Client: Which surface of the target does this nanobody cover?

Consultant: A largely helical patch, with short stretches of loop, on a MerR family transcriptional regulator from Actinomycetes. All structures and binding effects discussed here are computed, not measured.

Client: The target sequence, possibly a single domain, is: MSPSDVDPTQGVYGISVAADLVGMDPQSLRLYERRGLLEPARSDGGTRRYSSDDLARLERIGHLLAAGLNLAGIAKVLQLETENARLRAELELAQAPDAAPTPRPTRRRRTD

The starting nanobody is: EVQLVESGGGLVQAGGSLRLFCAASGFAVSSKVMSWLRQAPGKRREWVALIMLLGSTNYADSVKDRFTISRDNAKNTVSLQMNSLKPEDTAIYFCARTKITDNVRDEDSVEYWGQGTQVTVSS

Numbering runs sequentially along each chain, without an antibody scheme. The first candidate swaps V to Y at position 104 in the binder's CDR3, where valine rests against target L65 and A66. What happens?

Consultant: It is predicted to destabilize the complex, so the starting design remains the current lead. No reliable binding mode emerges; tyrosine may be too bulky here.

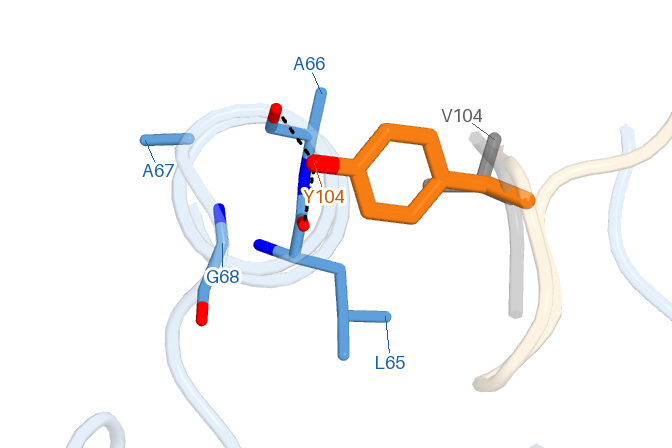
V to Y at position 104 near target L65, A66, A67 and G68, with the old side chain gray, the new orange and target residues blue. Here and below, any dashes link polar atoms that lie close in one sampled model; the discussion ignores those that don't recur across predictions.

Client: What about I to L at position 100? This CDR3 isoleucine touches target M24 and shares a backbone hydrogen bond with G23.

Consultant: Predicted stability is about the same, and isoleucine stays. Leucine touches target M24, G62 and L65, perhaps offsetting lost hydrogen bonds to G23 and E59.

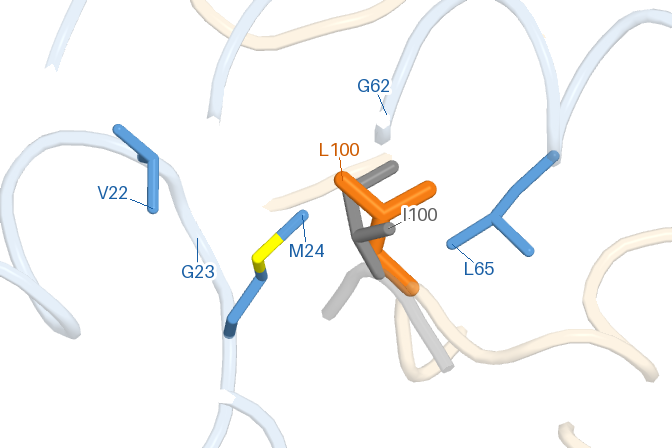
I to L at position 100, with target G23, M24, G62 and L65.

Client: And N to F at position 58, in CDR2? Asparagine hydrogen-bonds to target H63 and lies against H63, A66 and A67.

Consultant: This swap is predicted to stabilize the complex and joins the current lead. Phenylalanine covers the same residues without those hydrogen bonds, suggesting that the histidine and alanines suit a broad, nonpolar ring.

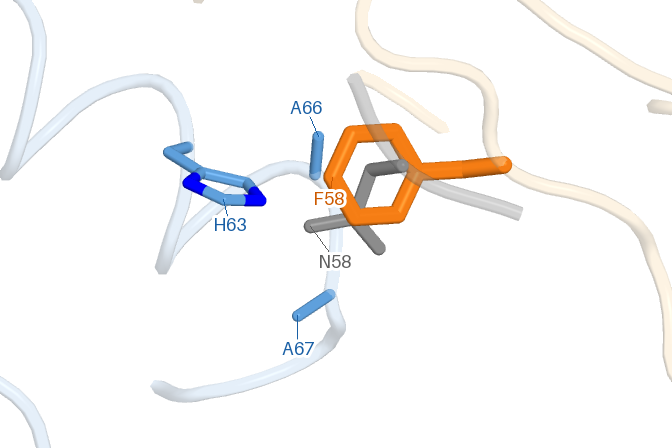
N to F at position 58, with target H63, A66 and A67.

Client: How about N to G at position 103, a CDR3 residue with no persistent target contact?

Consultant: Strong destabilization is predicted, so asparagine stays. The nanobody has no dependable placement. Contacts don't explain this, though glycine might loosen the loop.

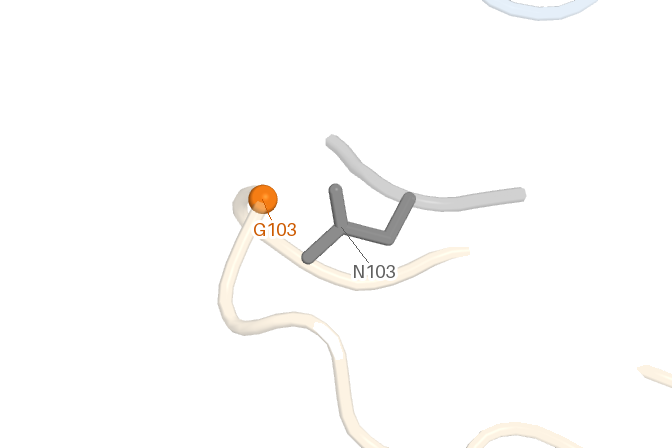
N to G at position 103, overlaid on the earlier design's pose.

Client: Suppose we combine S to K at position 31, L to F at position 54, K to R at position 99 and D to E at position 102. Binder S31, in CDR1, has no steady partner, L54 grazes target E59, K99 salt-bridges target D25, and D102 touches target L71.

Consultant: Together they are predicted to stabilize the complex, and all enter the current lead. Binder K31 stays free, F54 rests on target E59, and E102 still meets target L71. Binder R99 keeps the bridge and adds a hydrogen bond to target M24's backbone. No single swap can take the credit.

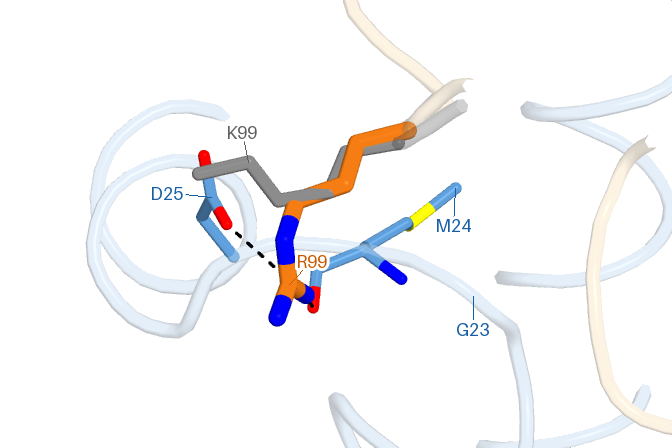
K to R at position 99, with target G23, M24 and D25.

Client: What of reverting F to N at position 58, where the ring covers target H63, A66 and A67?

Consultant: The reversal is predicted to destabilize the complex, so phenylalanine remains. Asparagine hydrogen-bonds to target H63 but loses A67. Coverage apparently matters more than that bond.

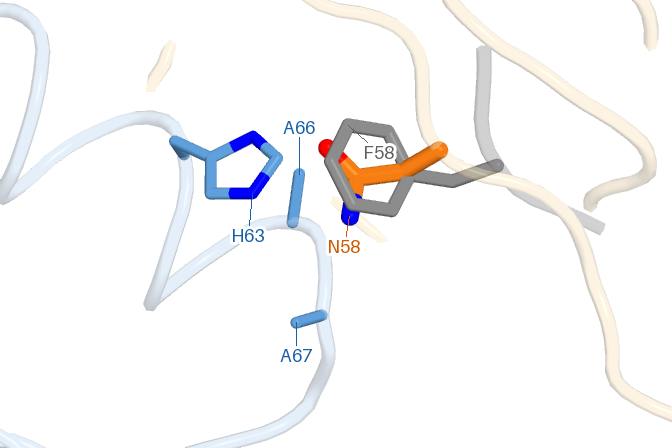
F to N at position 58, with target H63, A66 and A67.

Client: Take M to A at position 52, F to R at position 54, R to L at position 99 and R to Y at position 105. On the target, the old residues respectively contact G62 and H63; E59; M24 and D25; and A66 through G68.

Consultant: That set is predicted to destabilize the complex greatly and is dropped. No convincing docking remains. Losing both packing and a salt bridge could explain it, but the effects can't be separated.

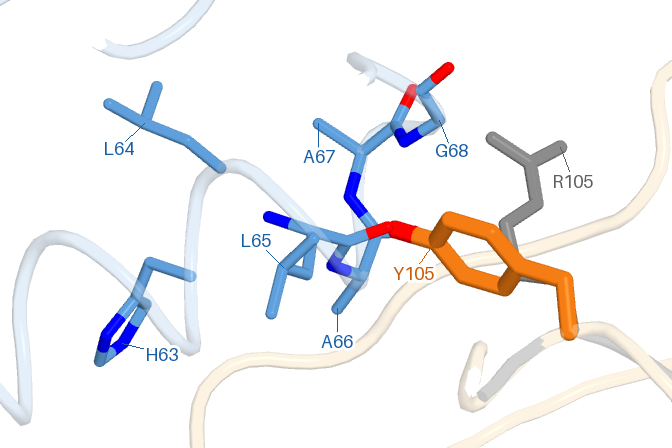
R to Y at position 105, overlaid on the earlier pose, with target H63 through G68.

Client: How does V to Y at position 104 fare in the current lead, where valine touches target L65?

Consultant: It is predicted to destabilize the complex severely, and valine stays. Again the binding mode is uncertain, consistent with too little room for a ring.

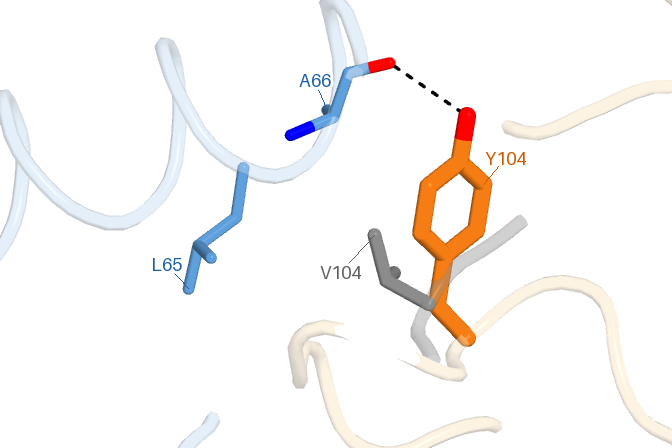
V to Y at position 104, with target L65 and A66.

Client: And F to Y at position 58, over target H63, A66 and A67?

Consultant: Modelled stability hardly changes, so the current lead stands. Tyrosine keeps those contacts and hydrogen-bonds to target H63, while binder S56 loses its bond there. The ring seems to be what counts.

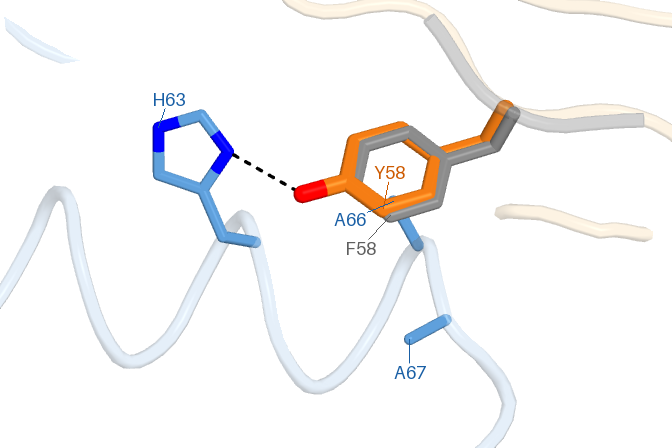
F to Y at position 58, with target H63, A66 and A67.

Client: What about I to H at position 100? Isoleucine now touches target G23, M24, G62 and L65, with a backbone bond to G23.

Consultant: This candidate is predicted to destabilize the complex and is set aside. Histidine keeps target M24 and G62, bonding to the latter's backbone, but loses G23 and L65. A polar ring probably suits this greasy patch less well.

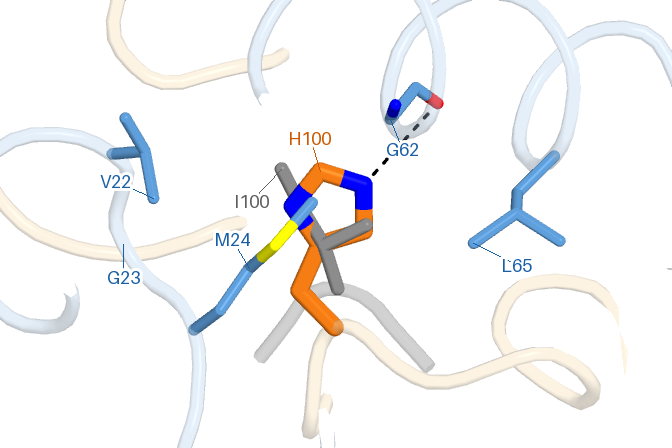
I to H at position 100, with target G23, M24, G62 and L65.

Client: Consider F to L at position 54, F to N at position 58, R to K at position 99 and V to P at position 104. Their present target partners are E59; H63, A66 and A67; M24 and D25; and L65.

Consultant: The combination is predicted to destabilize the complex, so none is kept. Leucine hydrogen-bonds to target E59 through its backbone, asparagine bonds to H63, lysine bridges D25, and proline touches L65 and A66. Losing binder F58 plausibly contributes, given its effect alone.

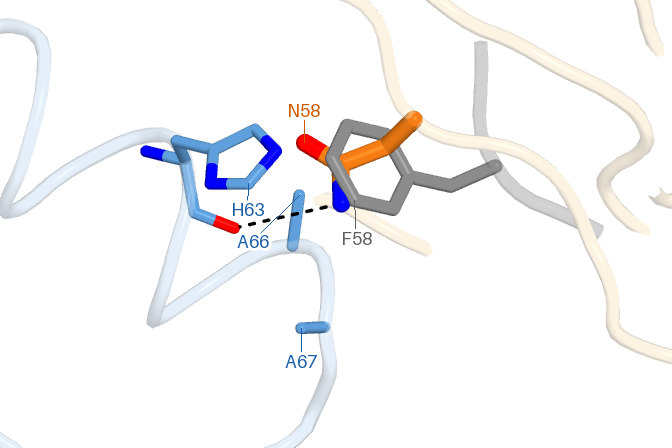
F to N at position 58, with target H63, A66 and A67.

Client: And R to L at position 105? This CDR3 arginine lies along target A66, A67 and G68, hydrogen-bonding to A67's backbone.

Consultant: A large destabilization is predicted, and arginine stays. No trustworthy arrangement appears, possibly because leucine's side chain cannot donate hydrogen bonds to carbonyls at the helix end.

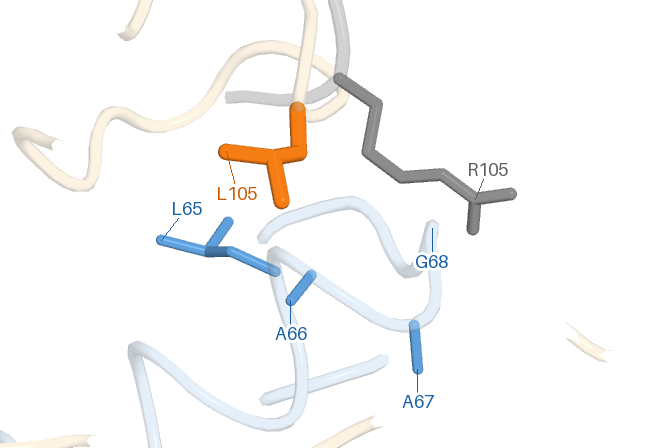
R to L at position 105, with target L65 through G68.

Client: What does R to K at position 99 do alone? Arginine bridges target D25 and bonds to M24's backbone.

Consultant: It leaves predicted stability essentially unchanged, and arginine is retained. Lysine keeps the bridge and touches target M24 without the bond, so positive charge appears sufficient.

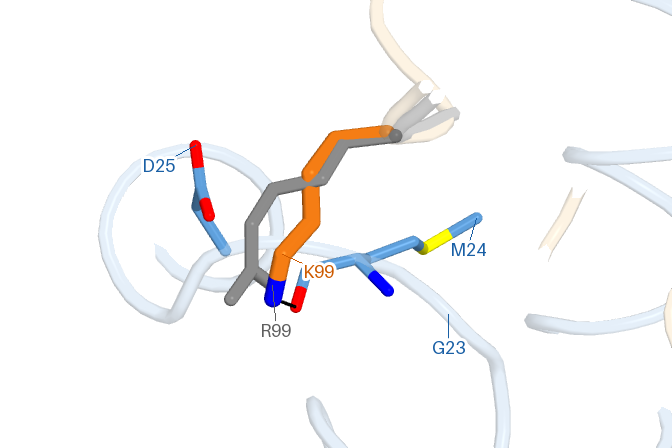
R to K at position 99, with target G23, M24 and D25.

Client: How about T to Y at position 101, in CDR3? Threonine only brushes target Y32 and L65.

Consultant: Tyrosine is predicted to stabilize the complex and joins the current lead. It lies against target Q27, S28 and L31, and its backbone bonds to Y32. Binder I100 trades its backbone bond from target G23 to S28, binder R99 switches from M24 to Q27, and binder E102 gains a salt bridge to target R35. The larger side chain likely engages an underused helix surface.

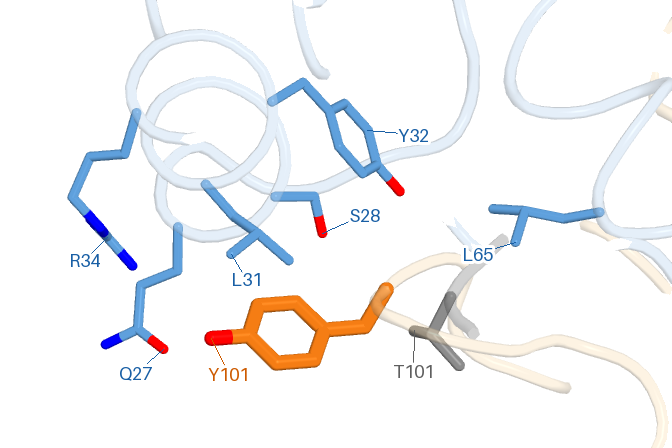
T to Y at position 101, with target Q27, S28, L31 and Y32.

Client: And E to L at position 102, where glutamate touches target L31 and bridges R35?

Consultant: The complex is predicted to be about as stable, so glutamate stays. Leucine contacts target L31 and L71, perhaps making up for the bridge with nonpolar packing.

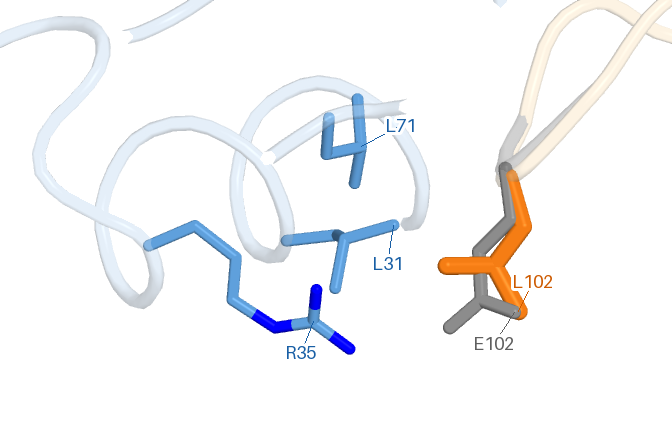
E to L at position 102, with target L31, R35 and L71.

Client: What about L to V at position 50, F to A at position 58, V to F at position 104 and R to M at position 105? All the old residues touch target A66. Phenylalanine also meets H63 and A67, valine L65, and arginine A67 and G68.

Consultant: They are predicted to destabilize the complex sharply and are discarded. No credible binding mode survives. The fit around target A66 is probably disrupted, though no one swap can be blamed.

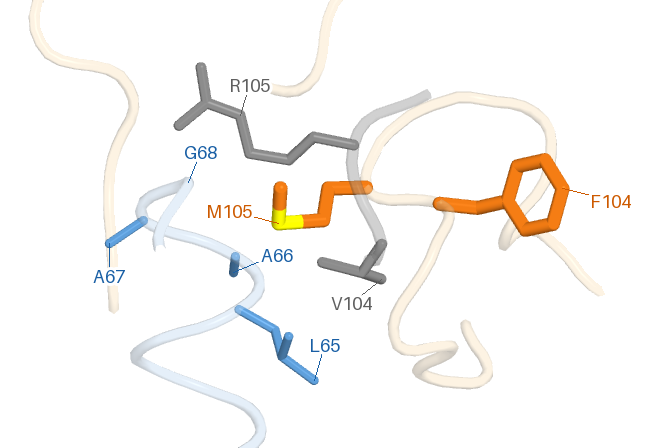
R to M at position 105 and V to F at position 104, with target L65 through G68.

Client: Which design comes out best?

Consultant: The one carrying K31, F54, F58, R99, Y101 and E102, predicted to form a far more stable complex than the start, with a confidently modelled interface: EVQLVESGGGLVQAGGSLRLFCAASGFAVSKKVMSWLRQAPGKRREWVALIMLFGSTFYADSVKDRFTISRDNAKNTVSLQMNSLKPEDTAIYFCARTRIYENVRDEDSVEYWGQGTQVTVSS

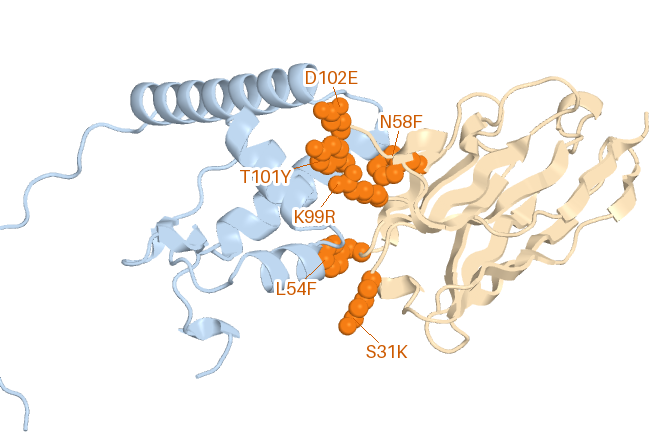
The final complex, target pale blue and binder pale orange, with side chains that differ from the start as orange spheres.

Client: So what does this target want from a binder?

Consultant: The predictions favor an aromatic ring at binder position 58 over target H63, A66 and A67, and tyrosine at 101 against target Q27, S28 and L31. They also favor a positive charge at 99 for target D25, isoleucine or leucine at 100 beside target M24, compact valine at 104, and arginine at 105 for the backbone of target A66 and A67. Position 102 accepts glutamate or leucine. They argue against histidine at 100, glycine at 103, a bulky ring at 104 and leucine at 105, and against giving up the ring at 58 for a hydrogen bond.